Point replacements in a 63-residue minibinder against ComA operon protein 2

The target was ComA operon protein 2, a bacterial protein; the sequence used may be a single domain of it.

Target sequence: MTHLLETFEMSIDHQEDGLVVISMPVTDKVKQPFGYLHGGASIALGETACSLGSANLIDTTKFIPLGLEMNANHIHSAKDGRVTATAEIIHQGKSTHVWDIKIKNDKEQLITVMRGTVAIKPLK

The binder was a minibinder of 63 residues.

Starting binder sequence: SSERQREAQRLYRAAKQIKRGFEKDEVKVRMVRVGDGYEFTFTFSSAEVAEAFLKALVEKMAQ

Here is the predicted structure of the unmutated complex.
């Protein structure tokens, strides 16, 4: 996950309990063959946002957040600029967190909507 | 850039440690990236909580 954040040039823009905002530039590394932002790269951005959000809510000396399920609907495409994922927690359970995620471009157009479920697993 | 990402995580966790000893609803912390710097916002549930927090912070800085 740390390598992916670096490779995709993700920036952590905002953090508070239950809310994380992460952005990345639409570089060639995150594009599909026709030159638009790859839907999978958008999903990776959203999963990173909610995984960090869950990490911020738990004792990471005892637990690890792991993506369990991510679903997405891609609405608008992007060719350049930045895309920004906003993850807001819906449910904070003992063993699962559920996040609502919206990804927008620089014009505030909706690129992707996601629902993410993060499993909270004990270390060791 | 991975150094900056680790920095952002460290800074947020450090800011949460500042409010240690207070209940979750007494002190909220928010961190926002602003250009090359950061903005931290602490929100207090009451004037009494704010005074206690600021006093504790001043005492720690004097050490």
């Amino acid at each position: 996950m740390t390598h992916l954040l670096e490779t995709f040039e993700m920036s952590i823009d905002h953090q508070e309990d239950g809310l994380v905002v992460i952005s990345m530039p639409v570089t060639d590394k995150v594009k599909q063959p026709f030159g638009y932002l790859h839907g999978g790269a958008s999903i990776a951005l959203g999963e990173t946002a909610c995984s960090l959000g869950s990490a911020n809510l738990i004792d990471t000396t005892k637990f690890i957040p792991l993506g369990l399920e991510m679903n997405a609907n891609h609405i608008h495409s992007a060719k350049d600029g930045r895309v920004t994922a906003t993850a807001e927690i819906i449910h904070q359970g003992k063993s699962t967190h559920v996040w609502d995620i919206k990804i927008k471009n620089d014009k505030e157009q909706l690129i992707t909507v996601m629902r993410g479920t993060v499993a909270i697993k004990p270390l060791k | 850039s991975s150094e900056r990402q680790r920095e952002a995580q460290r800074l947020y966790r450090a800011a949460k440690q500042i409010k240690r000893g207070f209940e979750k609803d007494e002190v909220k912390v928010r961190m926002v990236r602003v250009g090359d710097g950061y903005e931290f916002t602490f929100t207090f549930s009451s004037a009494e909580v704010a005074e206690a927090f600021l006093k504790a912070l001043v005492e720690k800085m004097a050490q």

The site combined several kinds of surface on the target. A strand from Ser11 to Glu16 offered backbone groups and the acidic side chains of Asp13 and Glu16. Asp17 followed in a loop, and Leu52, Asn56 and Leu57 came from a helix. Leu5, Glu6, Met10, Ile58, Asp59, Thr61 and Arg82 completed the surface. The binder faced it with its first helix and first strand. All structures and all binding outcomes reported here were computed, and none has been measured. No reliable model of the starting complex was available, so its contacts could not be described. Each mutant was compared with the reference, meaning the best design up to that point.

1. The first mutant carried p.Val32His, in the binder's first strand. The predicted effect was positive, and His32 entered the reference. What Val32 had touched was unknown, for want of a reliable starting model. In the mutant, His32 hydrogen-bonded to the backbone of target Asp13 and to target His14. A polar ring able to hydrogen-bond probably suited this stretch better than a small hydrocarbon side chain.

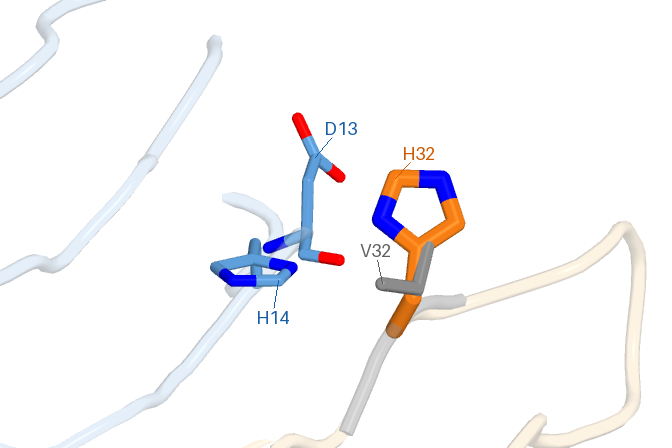
Close-up of p.Val32His with target Asp13 and His14, showing the old side chain in gray, the new one in orange and the target residues in blue. Each close-up shows one of several predicted models, with close polar atoms joined by dashes; only those that persist from model to model count as bonds in the text.

2. The next mutant, p.Lys16Arg, changed a position in the first helix. The predicted effect was again positive, and Arg16 joined His32 in the reference. Lys16 had formed a salt bridge with target Asp17 and a hydrogen bond to the backbone of target Asn56. Arg16 kept the salt bridge and also packed against Asp17, while binder Lys28 gained a salt bridge with target Glu16. Arginine's broader charged group may have covered the acidic residue more fully.

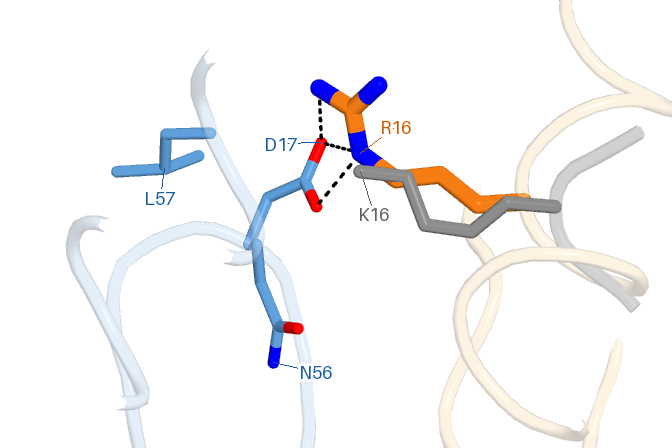
Close-up of p.Lys16Arg with target Asp17, Asn56 and Leu57.

3. Two helix replacements were combined in p.Gln9Glu + p.Tyr12Arg. The predicted effect was strongly negative, so the reference was kept. There, Gln9 packed on target Leu52, while Tyr12 packed on Gln15, Glu16 and Asn56 of the target and hydrogen-bonded to both the backbone and side chain of Asp17. The mutant gave no reliable model, leaving its contacts unknown. Losing the aromatic ring and adding a negative charge near an acidic surface are both plausible causes, but the pair cannot be separated.

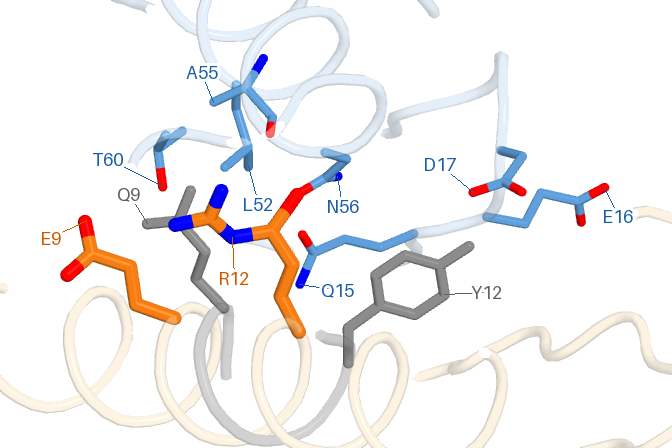
Close-up of p.Gln9Glu + p.Tyr12Arg with target Gln15, Glu16, Asp17, Leu52, Ala55, Asn56 and Thr60.

4. In p.His32Val, the strand position returned to its original residue, now beside Arg16. The predicted effect was negative, and His32 stayed. The histidine's hydrogen bond to the backbone of target Asp13 disappeared, and Val32 packed on target His14 instead. In this background, the hydrophobic contact apparently did not repay the lost polar one.

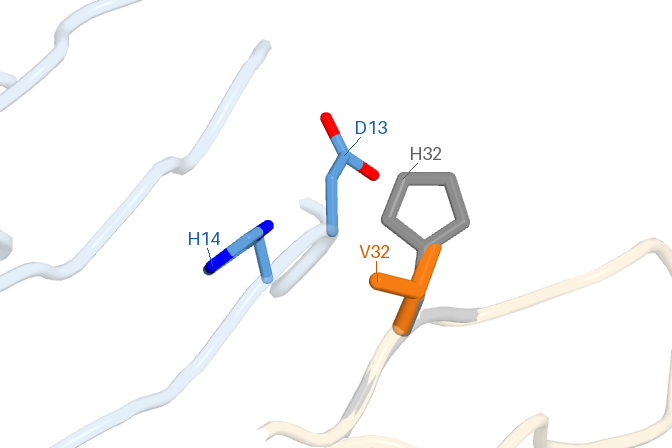
Close-up of p.His32Val with target Asp13 and His14.

5. The replacement p.Gln9Met, in the first helix, was predicted to be neutral, and Gln9 was retained. Both side chains packed on target Leu52. Methionine is similar in length to glutamine but less polar, so the shared contact may explain why the exchange cost nothing and gained nothing.

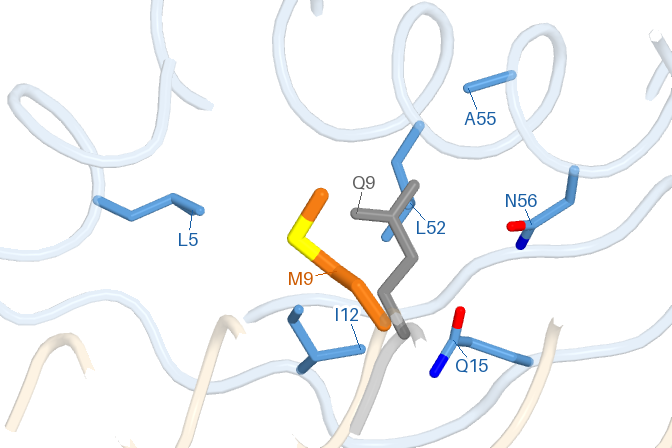
Close-up of p.Gln9Met with target Leu5, Ile12, Gln15, Leu52, Ala55 and Asn56.

6. The mutant p.Lys28Pro altered the first strand. The predicted effect was strongly negative, and Lys28 was kept. Lys28 had formed a salt bridge with target Glu16, which proline, having no charge, could not replace. Proline also fits poorly within strands, so damage to the binder's own fold may have contributed. No dependable model of this complex was obtained to test that reading.

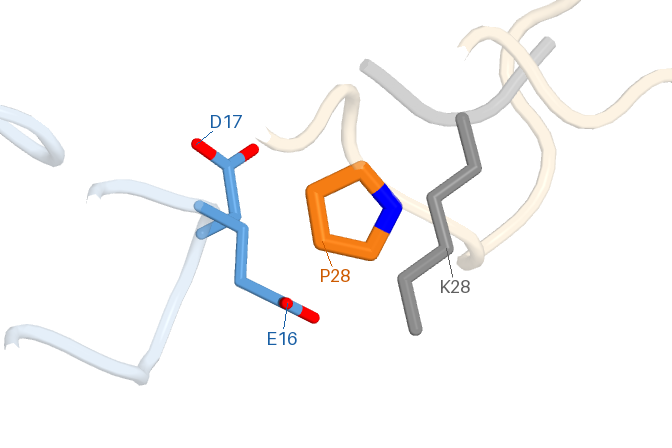
Close-up of p.Lys28Pro laid onto the earlier design's pose, with target Glu16 and Asp17.

7. For p.Lys19Arg, in the first helix, the predicted effect was negative despite the conserved charge, and the reference did not change. Lys19 formed a salt bridge with target Asp17, and so did Arg19. The listed contacts therefore do not explain the loss. The same exchange that had accompanied a gain at position 16 was unfavorable here, a reminder that lysine and arginine are not interchangeable at every site.

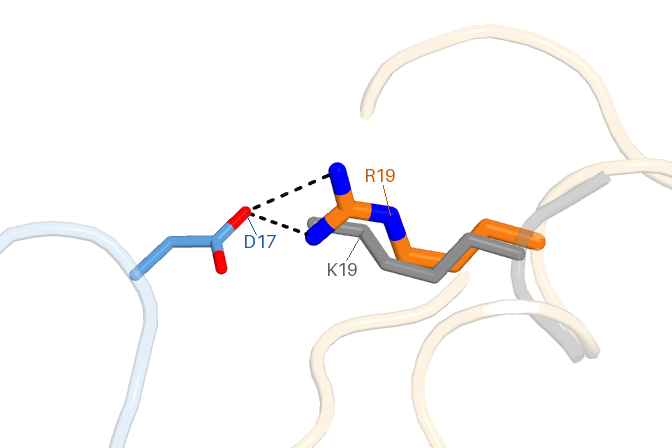
Close-up of p.Lys19Arg with target Asp17.

8. Removing the charge at the neighboring helix position, p.Arg16Gln had a negative predicted effect, and Arg16 remained. Arg16 had packed on target Asp17 and formed a salt bridge with it; Gln16 kept only a hydrogen bond to that residue. The salt bridge between binder Lys28 and target Glu16 was also lost. A neutral side chain was probably a weaker partner for the acidic Asp17.

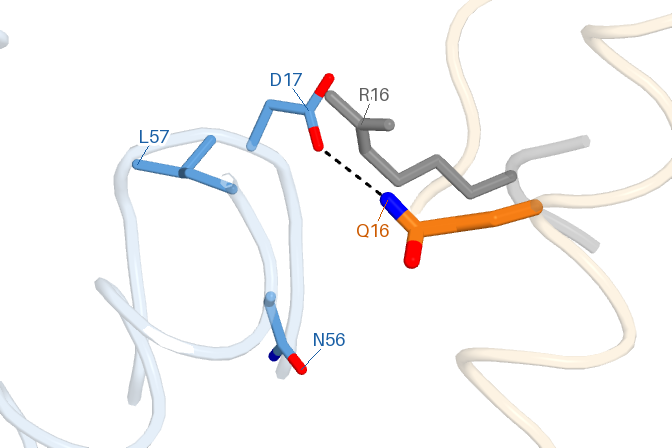
Close-up of p.Arg16Gln with target Asp17, Asn56 and Leu57.

9. The double mutant p.Tyr12Ala + p.Lys19Asn trimmed two side chains on the helix. The predicted effect was strongly negative, and neither replacement was adopted. In the reference, Tyr12 packed on target Gln15, Glu16 and Asn56 and hydrogen-bonded to Asp17, with which Lys19 formed a salt bridge. No reliable model of the mutant existed. Loss of aromatic bulk and loss of charge could each have contributed, in proportions this mutant cannot reveal.

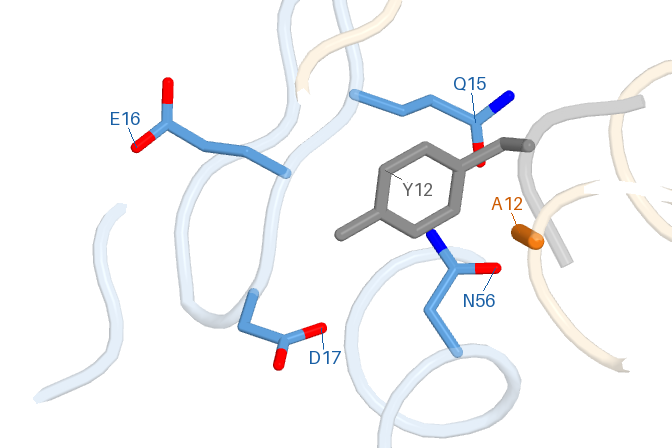
Close-up of p.Tyr12Ala with target Gln15, Glu16, Asp17 and Asn56.

10. The single replacement p.Lys19Ala also had a negative predicted effect, leaving Lys19 in the reference. Alanine made no lasting contact with the target, so the salt bridge to Asp17 was gone. Binder Arg13 newly packed on target Thr60, evidently without making up the difference. The simplest inference is that a positive charge near Asp17 was useful, although the arginine result shows that charge alone was not sufficient.

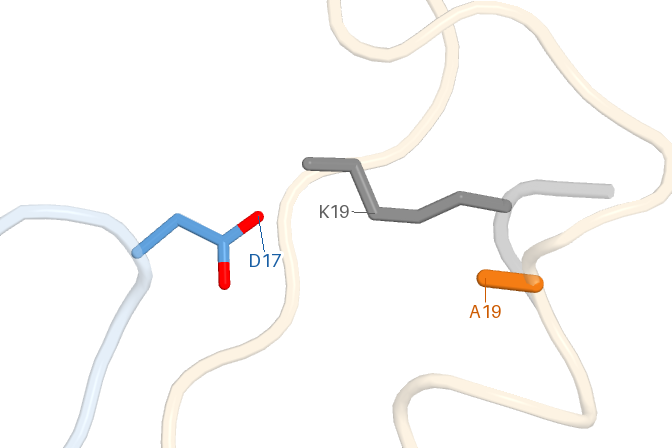
Close-up of p.Lys19Ala with target Asp17.

11. Only a hydroxyl group was removed by p.Tyr12Phe, and the predicted effect was neutral; Tyr12 was kept. Phe12 retained the packing on target Gln15, Glu16 and Asn56 but lost both hydrogen bonds to Asp17. The aromatic ring thus seemed to matter more to the prediction than the hydroxyl did.

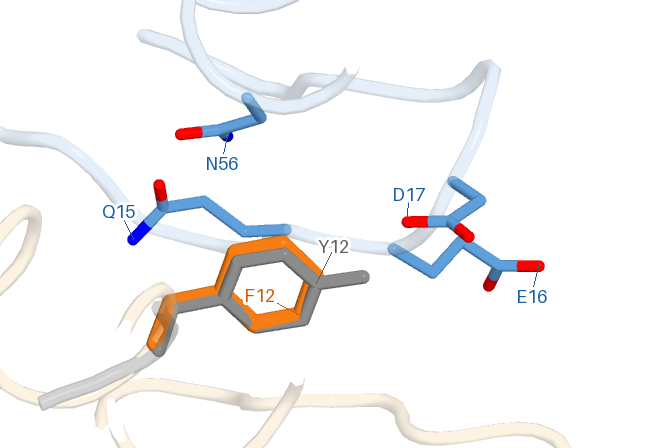
Close-up of p.Tyr12Phe with target Gln15, Glu16, Asp17 and Asn56.

12. At the first strand, p.Met31Ile had a strongly negative predicted effect, and Met31 was retained. Met31 was joined to target Gln15 by a backbone-to-backbone hydrogen bond. Ile31 preserved that bond and even added packing on Gln15. Nothing in these contacts accounts for so large a loss, and the cause remains open.

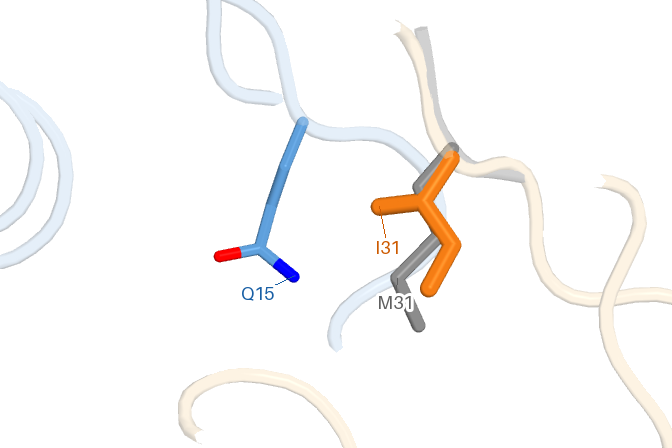
Close-up of p.Met31Ile with target Gln15.

13. The helix replacement p.Arg13Tyr had a negative predicted effect, so Arg13 stayed in place. Arg13 had hydrogen-bonded to the backbone of target Ala55 and to Thr60. Tyr13 held no steady contact with the target. The long, polar arginine was probably better able to reach these groups than the tyrosine.

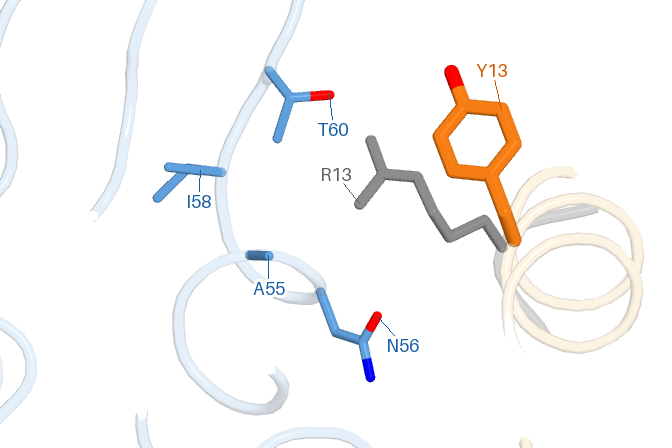
Close-up of p.Arg13Tyr with target Ala55, Asn56, Ile58 and Thr60.

14. Two strand positions changed together in p.Val29Ile + p.His32Val. The predicted effect was strongly positive, and Ile29 and Val32 entered the reference beside Arg16. Residue 29 touched the target only lightly before and after. Val32 exchanged the hydrogen bond to target Asp13's backbone for packing on His14. Elsewhere, Gln9 gained a hydrogen bond to target Gln15, Arg20 packed on Asp59 and Met31 on Ile12, while contacts from Ser2, Gln5 and Ala8 were lost. Since p.His32Val alone had been unfavorable, the gain may reflect Ile29 or the pairing; p.Val29Ile was not tested alone.

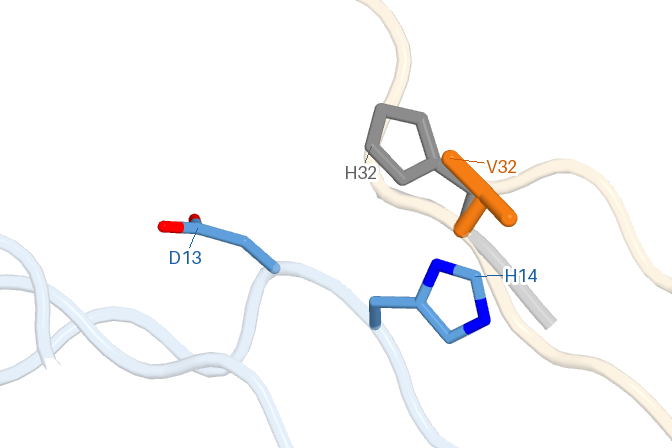
Close-up of p.His32Val with target Asp13 and His14.

15. Near the start of the helix, p.Gln5Tyr had a strongly negative predicted effect, and Gln5 was kept. Gln5 hydrogen-bonded to the backbone of target Met10 and Ile12 and packed on Ser11 and Ile12. Tyr5 kept only the packing on Ile12, and binder Arg33 lost its salt bridge with target Asp13. The bulkier ring was probably a poor substitute for a side chain satisfying exposed backbone groups.

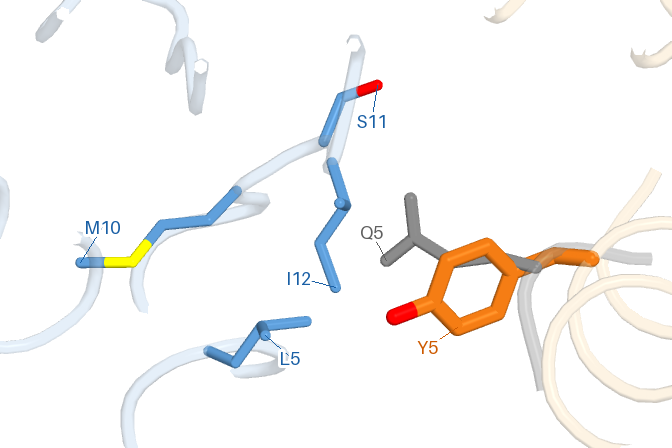
Close-up of p.Gln5Tyr with target Leu5, Met10, Ser11 and Ile12.

16. The mutant p.Gln5Ile + p.Arg30Ser joined a helix change to a strand change. The predicted effect was negative, and the reference stood. Ile5 packed on target Leu5 and Ile12 but lost glutamine's backbone hydrogen bonds. Ser30 hydrogen-bonded to target His14, whereas Arg30 had packed on His14 and Glu16 and formed a salt bridge with Glu16. Binder Tyr38 gained a hydrogen bond to the backbone of Ile12. Lost polar and charged contacts offer a likely reason, but the two replacements cannot be weighed separately.

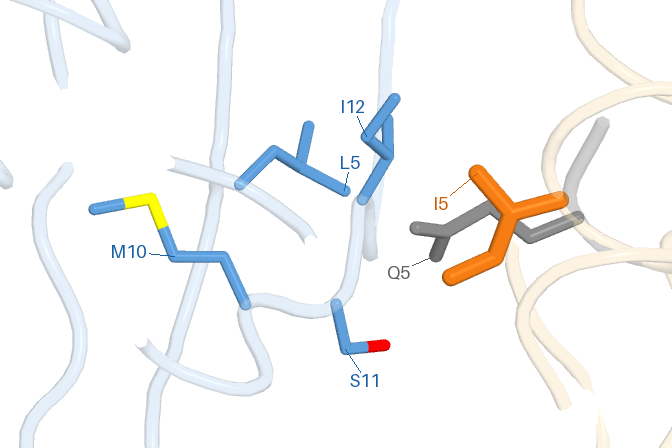
Close-up of p.Gln5Ile with target Leu5, Met10, Ser11 and Ile12.

17. The strand replacement p.Arg33His was predicted to be neutral, and Arg33 was retained. Both residues hydrogen-bonded to target Ser11, packed on Asp13 and shared a backbone-to-backbone hydrogen bond with it. Histidine lost the salt bridge to Asp13, but also removed a positive charge lying close to target Arg82. These opposing charge effects may have roughly cancelled.

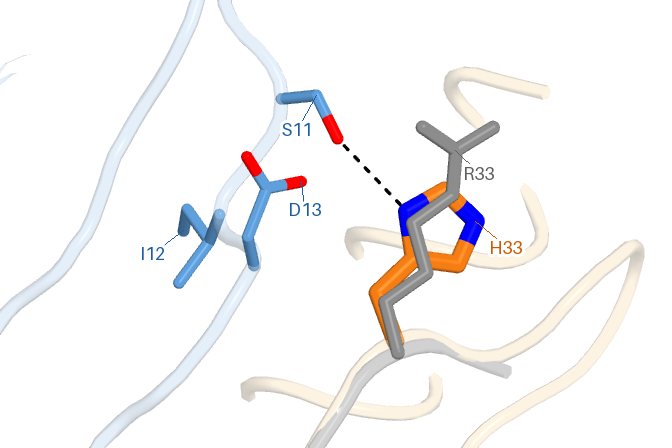
Close-up of p.Arg33His with target Ser11, Ile12 and Asp13.

18. With p.Met31His, the predicted effect was neutral, and Met31 remained. The backbone-to-backbone hydrogen bond with target Gln15 persisted. Methionine's packing on Ile12 and Gln15 gave way to a side-chain hydrogen bond with Gln15. One polar contact may have offset the lost hydrophobic ones.

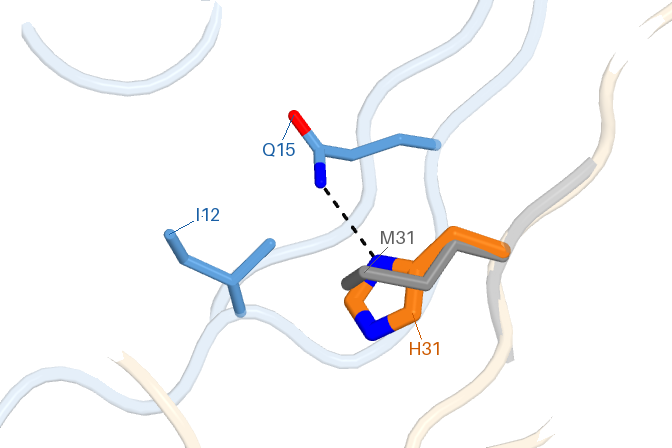
Close-up of p.Met31His with target Ile12 and Gln15.

The overall best design was the reference set by p.Val29Ile + p.His32Val. It differed from the starting binder by p.Lys16Arg and p.Val29Ile, since position 32 had returned to valine. Its predicted improvement over the start was large, and its modelled interface was confident.

Final binder sequence: SSERQREAQRLYRAARQIKRGFEKDEVKIRMVRVGDGYEFTFTFSSAEVAEAFLKALVEKMAQ

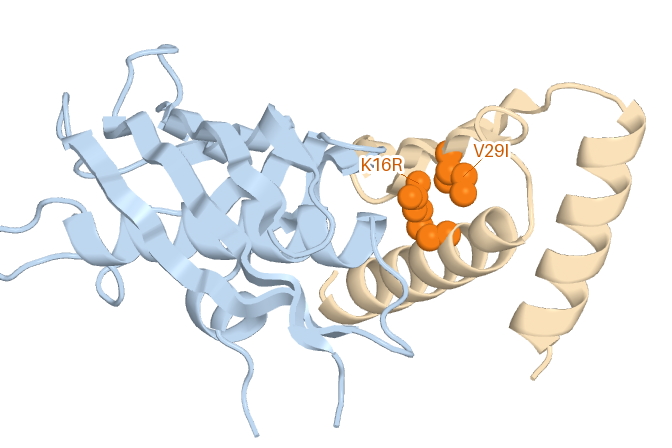
The whole final complex, with the target in pale blue, the binder in pale orange and the side chains that differ from the start as orange spheres.

Taken together, the predictions favor a binder that sets positive charge against the target's acidic patch and lines a strand up with target residues 13 to 15. On the helix, position 16 favored arginine over lysine or glutamine facing Asp17, whereas position 19 favored lysine over arginine or alanine. Position 12 favored an aromatic side chain: phenylalanine matched tyrosine, while the arginine and alanine mutants fared much worse, each alongside a second change. Position 13 favored arginine over tyrosine. Position 5 favored glutamine, which reached the target's backbone; tyrosine was poor there, and isoleucine was unfavorable in company with a change at position 30. Position 9 tolerated glutamine or methionine, and glutamate remains doubtful because it was tried only with another replacement.

On the strand, the predictions favor keeping lysine at 28 and avoiding proline there. Position 31 accepted methionine or histidine but not isoleucine, for reasons the contacts left unclear. Position 33 accepted arginine or histidine. Position 32 depended on its surroundings: histidine was preferred at first, yet valine belonged to the best design once isoleucine occupied position 29. Arginine at 30 made sensible contacts with His14 and Glu16, but its separate value was not established. The main things to avoid are giving up positive charge opposite Asp17, losing the aromatic ring at 12, and assuming that similar side chains will behave alike.